# Fitting a nanobody around a methionine

A methionine on a helix sits at the heart of this binding site, offering a flexible, greasy side chain among charged neighbors. It belongs to the target, the Bacteriophage T5 Orf172 DNA-binding domain-containing protein from Trichomonas vaginalis. All structures and binding effects here are computed predictions, not measurements.

The target sequence: MISVKFYGTAAYLIDKSLIPIVLLWLDPVVGYNFITYGSFNTERCSEGLLYIVQKPKDFNTKRYKIGRTYNITLRYDSSVNRVKVVLVNDMRAAETELLEKFEKMYGAPIKGKETFEVDEIDKAIKLFDEVAEKYM

The starting nanobody: QVQLQESGGGLVQPGGSLRLSCAASGFTISEYPLRWYRQAPGEEREFVAFINITGRRRNYADSVKGRFTISRDNGKNTLYLQMNSLKPEDTAVYFCVAYHETYGESWGQGTQVTVSS

A model of the two together, with the target as the first chain:
């Protein structure tokens, strides 16, 4: 028997084998992710990856895509050039600011909404890093 | 001290043309994207045109596409707006804007354009 304290509640004595069931009862999304993936992290978690990538169709061009994901490997296969990938604590807010800054610097995105024609990639990486640092 | 000064505004008849200039001092425009905005009386500022650092990417508001042309001369440290086929609805104060990723936007004082018969 172990003592378990639920956030902001009284402690209870439960069998260790019941922990997965208790997690599902308290928060079905958290419990599902723990049982399925071995992590308390959920799709509603703010942490994630902020990225600059270049798809094969855009190689040797100035076109780059920015965005956010929980898992860069699941989102893009190995054919995609991962120019920069950084863990941030609020990926939605970081992406929103990054898109605003890129539009201010490089103009309206190309059709597809998250692809930009970048003048110099080294300067774009610098801008990306400045934004990402605010969310680390 | 960073300054942007617009010039070339004035009174013109409908269908006429004007060329606005924006001279920069205290910094070089070659490192910055540039924009034109306009503001009609009683209205909010409206985007008109964008030009990137190299001049190869240009964006326009739908209301001015095909009539206005943004350009830059980095050697003269100057931004231009060529306005053709002017209409009464183009009447506004026109502002140039330089964007710096760290310090934000630097705005000029504006130049009046009036299109009236």
């Amino acid at each position: 028997m172990i003592s378990v304290k639920f956030y902001g509640t009284a402690a209870y004595l439960i069998d260790k084998s019941l922990i997965p069931i208790v997690l599902l009862w308290l928060d079905p999304v958290v419990g599902y992710n723990f049982i399925t993936y071995g992590s308390f992290n959920t799709e509603r978690c703010s942490e994630g990856l902020l990225y600059i990538v270049q798809k094969p169709k855009d190689f040797n061009t100035k076109r780059y895509k920015i965005g956010r994901t929980y898992n860069i490997t699941l989102r893009y296969d190995s054919s995609v050039n991962r120019v920069k990938v950084v863990l941030v604590n609020d990926m939605r807010a970081a992406e929103t600011e990054l898109l605003e800054k890129f539009e201010k610097m490089y103009g309206a995105p190309i059709k597809g909404k998250e692809t930009f024609e970048v003048d110099e990639i080294d300067k774009a990486i610098k801008l990306f890093d400045e934004v990402a640092e605010k969310y680390m | 001290q960073v300054q942007l000064q617009e010039s070339g505004g004035g009174l013109v008849q409908p269908g006429g043309s004007l060329r606005l200039s924006c001279a920069a001092s205290g910094f070089t425009i070659s490192e910055y994207p540039l924009r034109w905005y306009r503001q009609a009386p009683g209205e909010e500022r409206e985007f008109v045109a964008f030009i990137n650092i190299t001049g190869r990417r240009r964006n326009y508001a739908d209301s001015v596409k095909g009539r206005f042309t943004i350009s830059r001369d980095n050697g003269k440290n100057t931004l231009y707006l060529q306005m053709n086929s002017l209409k009464p609805e183009d009447t506004a104060v026109y502002f140039c804007v330089a964007y710096h990723e760290t310090y934000g936007e630097s705005w000029g004082q504006g130049t009046q354009v009036t299109v009236s018969s």

Numbering runs sequentially along each chain, with no antibody scheme. At the start, binder residues Pro33, Ile53 and Tyr99 lie against the target's Met105, while binder Glu105 forms a salt bridge with target Lys104. A script chooses the replacements, and each variant is compared with the reference, the best design up to that point.

## Around the target's Met105

The binder bearing P33D is predicted to stick to the target far worse than the reference. Pro33, in CDR1, rests on the target's Met105, but with aspartate there the complex has no reliable pose. A plausible reason is the cost of stripping water from a carboxylate to set it against a nonpolar side chain.

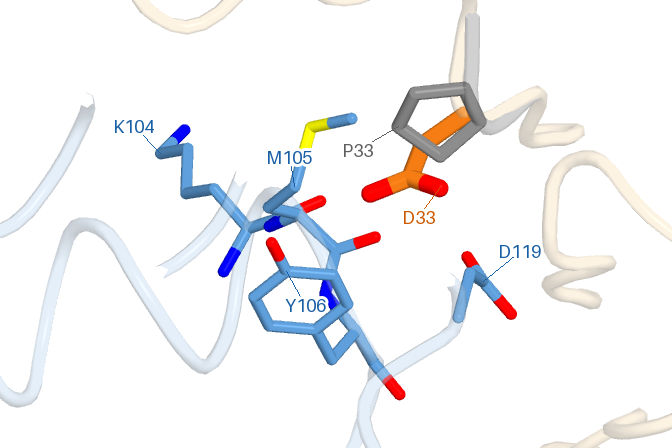
P33D laid onto the reference pose near target Lys104, Met105, Tyr106 and Asp119, with the old side chain gray, the new one orange and target residues blue. Dashes in these pictures mark polar contacts in a single prediction; the discussion ignores those that don't recur across predictions.

The combined CDR1 and CDR3 replacements P33A/Y99N/T102R greatly weaken predicted binding. In the reference, Pro33 and Tyr99 both cover the target's Met105, Tyr99 also lies along its Lys104, and Thr102 grazes its Glu130. The variant finds no dependable placement. Losing the aromatic ring could be costly, but this result cannot separate the replacements.

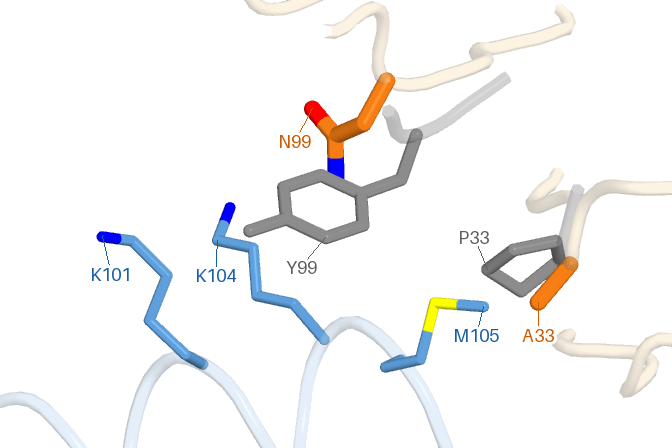
Y99N and P33A laid onto the reference pose beside target Lys101, Lys104 and Met105.

P33A alone is a probable improvement against this target. Alanine keeps the contact with the target's Met105, and others appear around it: binder Phe50 reaches Met105 too, Arg57 hydrogen-bonds to the backbone of target Tyr106, and binder Glu101 settles against target Lys123. A methyl group may preserve the nonpolar contact while letting its neighbors sit closer. This points to Y99N, T102R or both as the previous variant's problem. P33A joins the reference.

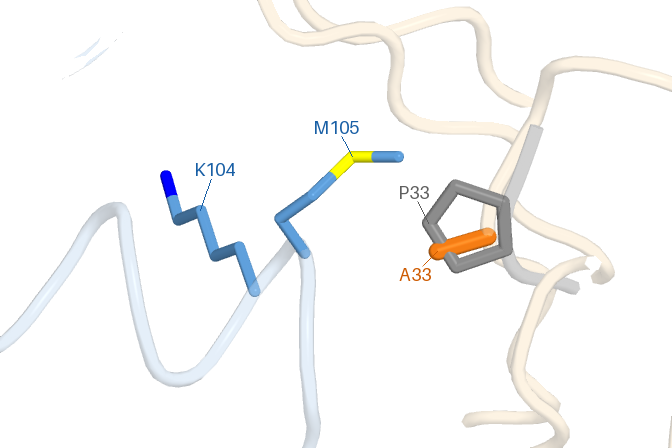
P33A beside target Lys104 and Met105.

R56I/Y99D likely disfavors complex formation, and strongly. Removing Arg56 from CDR2 takes a positive charge away from the target's Lys62, which ought to relieve repulsion. But Tyr99's ring, which covers target Lys104 and Met105, gives way to a short acid. No credible pose emerges, and the lost ring is a suspect, though it is not tested alone here.

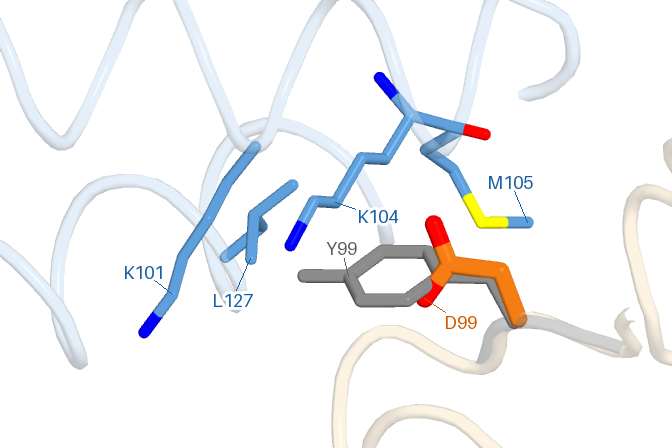
Y99D laid onto the reference pose among target Lys101, Lys104, Met105 and Leu127.

The binder bearing I53A is expected to hold the target less well than the reference. Ile53, in CDR2, leans on the target's Met105, whereas alanine loses that contact and only brushes target Asp119. From this position, a longer hydrophobic side chain seems necessary to reach the methionine.

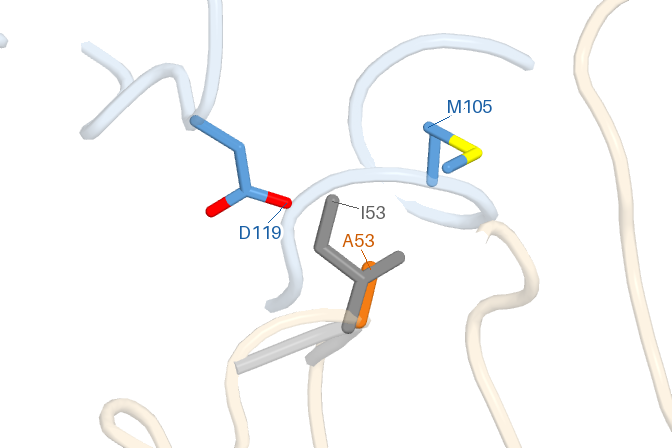
I53A near target Met105 and Asp119.

## CDR2 and the target's backbone

The CDR2 and CDR3 replacements F50V/R57T/E101F sharply weaken computed binding. In the reference, Phe50 spreads across target Met105, Tyr106 and Gly107. Arg57 hydrogen-bonds to the backbone of target Tyr106 and Ala108, and binder Glu101 touches target Lys123 and Leu127. The variant has no trustworthy pose. Valine and threonine probably lack the reach of the residues they replace, although no single change can be blamed.

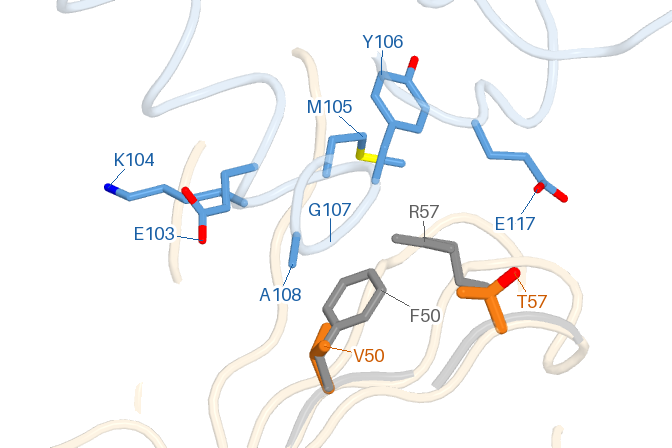
R57T and F50V laid onto the reference pose near target Glu103 through Ala108 and Glu117.

R58K is a probable wash. Neither arginine nor lysine makes a lasting contact with the target from this CDR2 position, and the charge stays the same. The reference keeps Arg58.

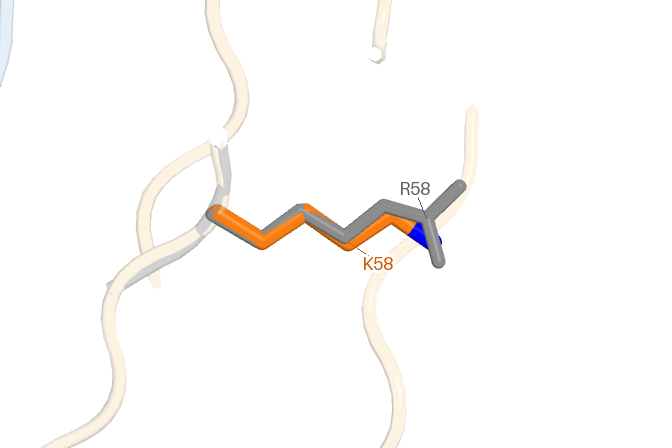
R58K, with no target residue near enough to be drawn.

R35N/F50M/T102P likely disfavors complex formation by a wide margin. Arg35 normally hydrogen-bonds to the backbone of target Glu103 and Lys104, a span asparagine may be too short to cover. Methionine gives up Phe50's flat ring, and proline constrains CDR3 where Thr102 meets target Lys126 and Glu130. Any of these could explain why the modelled complex fails to settle.

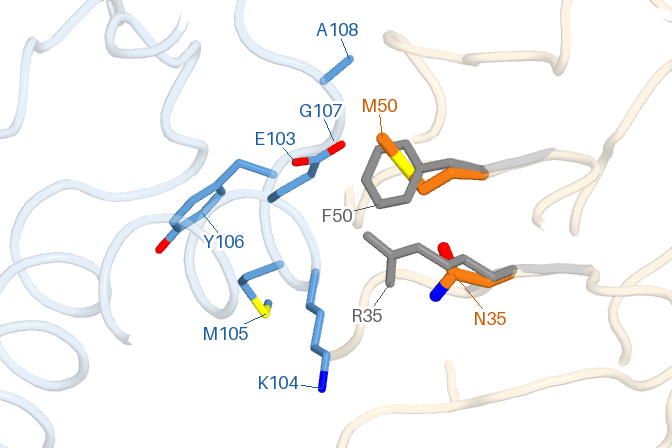
F50M and R35N laid onto the reference pose along target Glu103 through Ala108.

## The aromatic contacts beside the target's Lys104 and Met105

The binder bearing F50I/Y99W is predicted to stick far worse than the reference. Both positions touch the target's Met105, and both stay hydrophobic, but one trades a ring for a branched chain and the other grows. No convincing pose remains, which suggests that shape matters here as well as hydrophobicity.

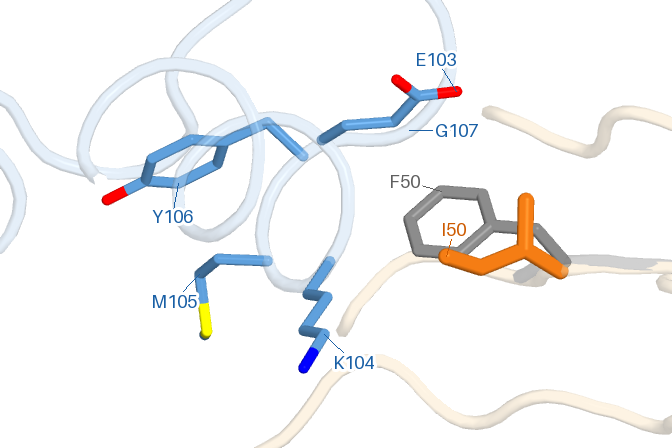
F50I laid onto the reference pose along target Glu103 through Gly107.

The CDR3 replacement Y99W by itself greatly weakens predicted binding. Tryptophan keeps tyrosine's contacts with target Lys104 and Met105 and also reaches target Lys101. Elsewhere, binder Arg57 loses its hydrogen bond to the backbone of target Tyr106. The larger ring may shift how the binder sits, though the contacts hardly explain so large a drop. Since Y99W is damaging alone, the previous variant says little about F50I.

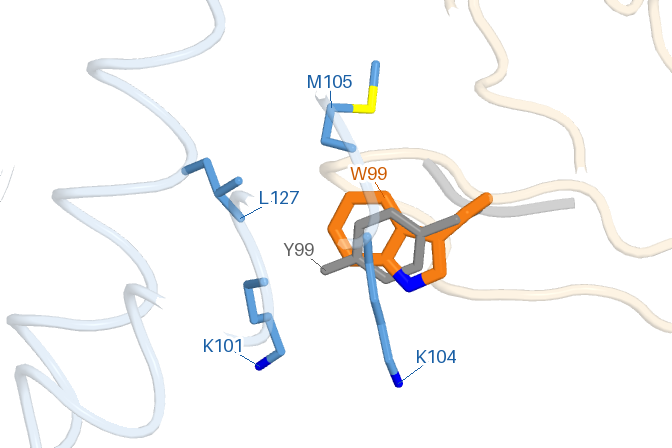
Y99W among target Lys101, Lys104, Met105 and Leu127.

## The target's Asp119 loop and Lys123 helix

E31D/R56H/E101W is a probable improvement. In CDR1, Glu31 only skims target Met105 and Lys123, while the shorter Asp31 forms a salt bridge with Lys123. In CDR2, His56 removes the like charge near target Lys62 and hydrogen-bonds to target Glu117 and Asp119. In CDR3, Trp101 keeps the old glutamate's contacts with target Lys123 and Leu127, extends to Met105 and Glu130, and hydrogen-bonds to the latter.

Tryptophan suits such a surface because its broad face can cover nonpolar atoms, including a lysine's hydrocarbon stem, while its ring NH serves an acid. Binder Thr54 also gains a hydrogen bond to target Asp119, and Arg57 comes to rest on target Glu117. The credit cannot be divided, and all three replacements enter the reference.

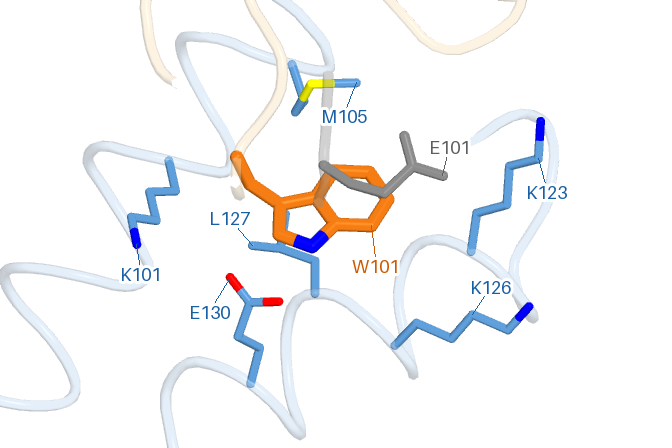
E101W among target Lys101, Met105, Lys123, Lys126, Leu127 and Glu130.

F50Y/N52A/T102F likely disfavors complex formation severely. It removes the side chains that hydrogen-bond to two target acids, Asn52 to Asp119 and Thr102 to Glu130. It also adds a hydroxyl to the ring lying on target Met105, Tyr106 and Gly107. With no reliable pose, lost polar partners and crowding both remain possible causes.

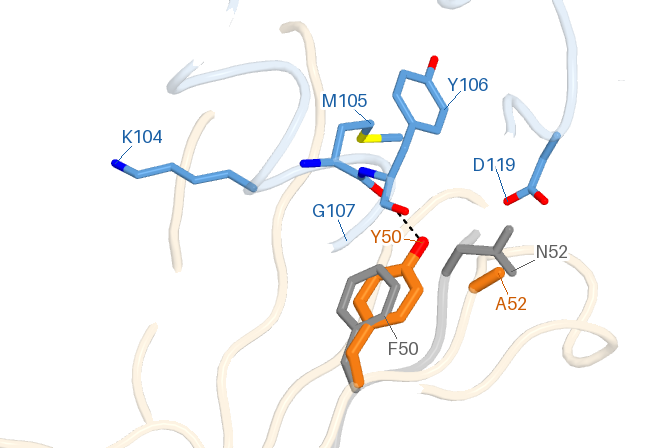
F50Y and N52A near target Lys104 through Gly107 and Asp119.

## CDR1 and CDR3 along the target's helices

The binder bearing S30T/A33G is expected to stick much worse than the reference. Position 30 makes no steady contact with either side chain. At position 33, alanine's contact with target Met105 fades to a glancing touch on Lys104 and Met105, and binder Arg57 slips off target Glu117. The missing methyl, or glycine's extra flexibility, is the likelier cause, though S30T is not ruled out. Together with the aspartate, proline and alanine results, this suggests position 33 wants a small nonpolar side chain.

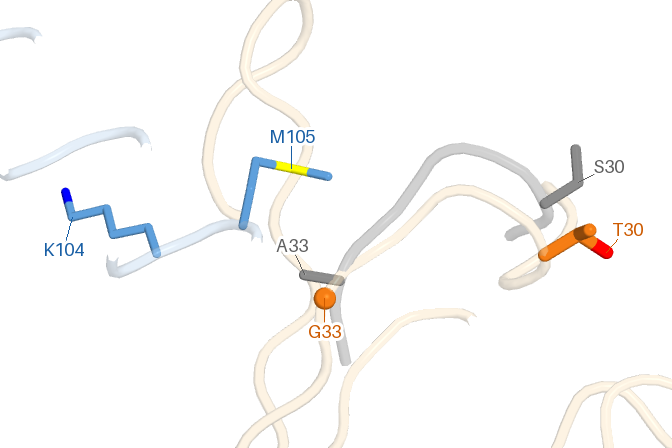
A33G and S30T, with target Lys104 and Met105.

The CDR3 replacement T102S leaves predicted binding about as it is. Threonine's hydrogen bond to target Glu130 dwindles to a faint contact with serine, while binder Asn52 nestles against target Asp119. The Glu130 bond may be worth little, or the gain may offset it. Thr102 stays.

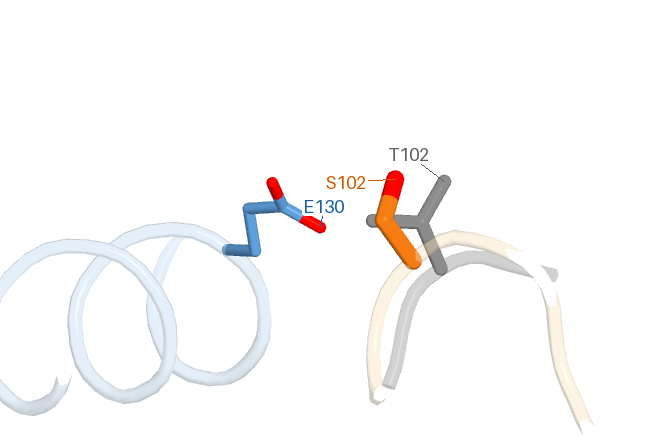
T102S beside target Glu130.

R35W/G104P is a probable improvement. Trp35 retains arginine's contact with target Lys104 and the hydrogen bond to its backbone, giving up the bond to the backbone of target Glu103. It also removes a positive charge beside that lysine, which may help. Binder position 104 has no steady target contact before or after, so any benefit from proline would be indirect, perhaps through a stiffer CDR3.

Elsewhere, binder Arg57 gains a salt bridge with target Glu117, and Thr102 loses its hydrogen bond to target Glu130. Neither replacement is tested alone, and both are carried forward.

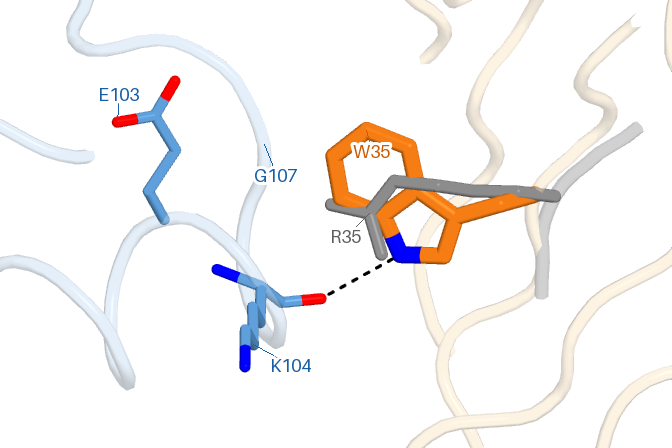
R35W near target Glu103, Lys104 and Gly107.

T102S/Y103E likely leaves complex formation roughly unaffected. Threonine and serine both merely graze the target's Glu130 here, and binder position 103 makes no lasting contact as tyrosine or glutamate. This stretch of CDR3 appears to tolerate both changes, and the reference stays as it is.

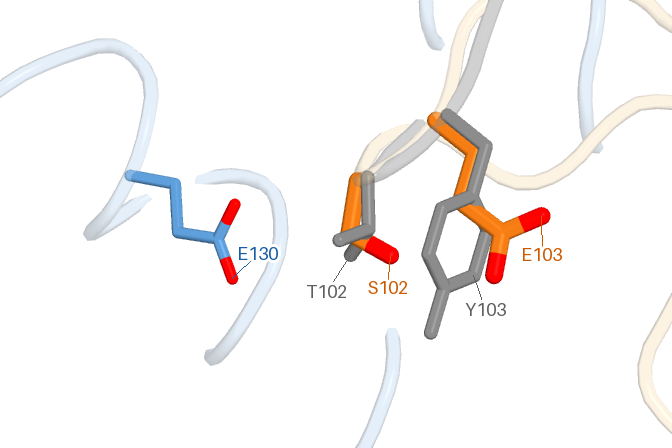
T102S and Y103E, with target Glu130.

## CDR2 at the target's Asp119

The binder bearing N52Y is predicted to stick far worse than the reference. Tyrosine preserves asparagine's hydrogen bond to target Asp119 and adds packing against Met105, Tyr106 and Asp119, while binder Trp101 gains a hydrogen bond to target Tyr106. However, binder Thr54 loses its hold on Asp119, and the salt bridge from binder Asp31 to target Lys123 breaks. The bulky ring probably makes its contacts by displacing its neighbors.

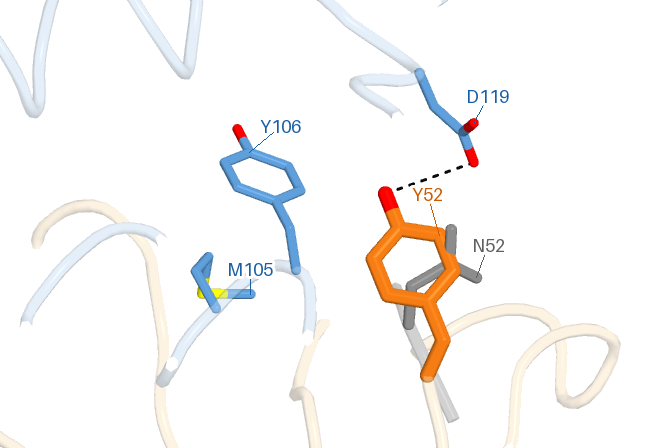
N52Y among target Met105, Tyr106 and Asp119.

## What this target wants

The best design overall carries E31D/P33A/R35W/R56H/E101W/G104P. Its predicted binding is far better than the starting nanobody's, with moderate confidence in the modelled interface.

Its sequence: QVQLQESGGGLVQPGGSLRLSCAASGFTISDYALWWYRQAPGEEREFVAFINITGHRRNYADSVKGRFTISRDNGKNTLYLQMNSLKPEDTAVYFCVAYHWTYPESWGQGTQVTVSS

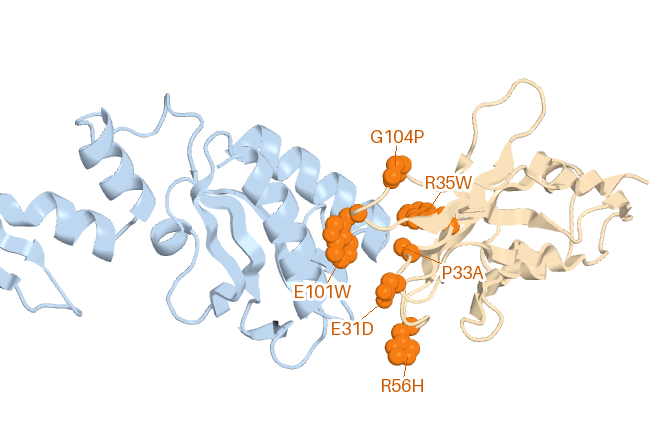
The whole final complex, with the target pale blue, the binder pale orange and side chains that differ from the start as orange spheres.

The predictions favor a closely fitted nonpolar collar around the target's Met105: small Ala33, with aromatic Phe50, Tyr99 and Trp101. Trp101 also extends over target Lys123, Lys126 and Leu127 and hydrogen-bonds to Glu130. Isoleucine is preferred to alanine at binder position 53. Beside the methionine, target Lys104 is met by binder Trp35, Tyr99 and a salt bridge from Glu105.

Around that core, the favored design has matched polar partners. Binder Asp31 pairs with target Lys123 and Arg57 with Glu117. Compact Asn52 and Thr54 hydrogen-bond to target Asp119, while Arg57 and Asn59 hold the backbone of target Ala108. His56 avoids a full positive charge near target Lys62, though its hydrogen bonds do not persist in the final model.

The predictions argue against aspartate and probably glycine at binder position 33, and against larger side chains at 52 and 99, even when they add contacts. Every variant replacing Phe50 or Tyr99 fares far worse, although Phe50 is never changed alone. The modest changes at 58 and 102, and glutamate at 103, appear tolerated.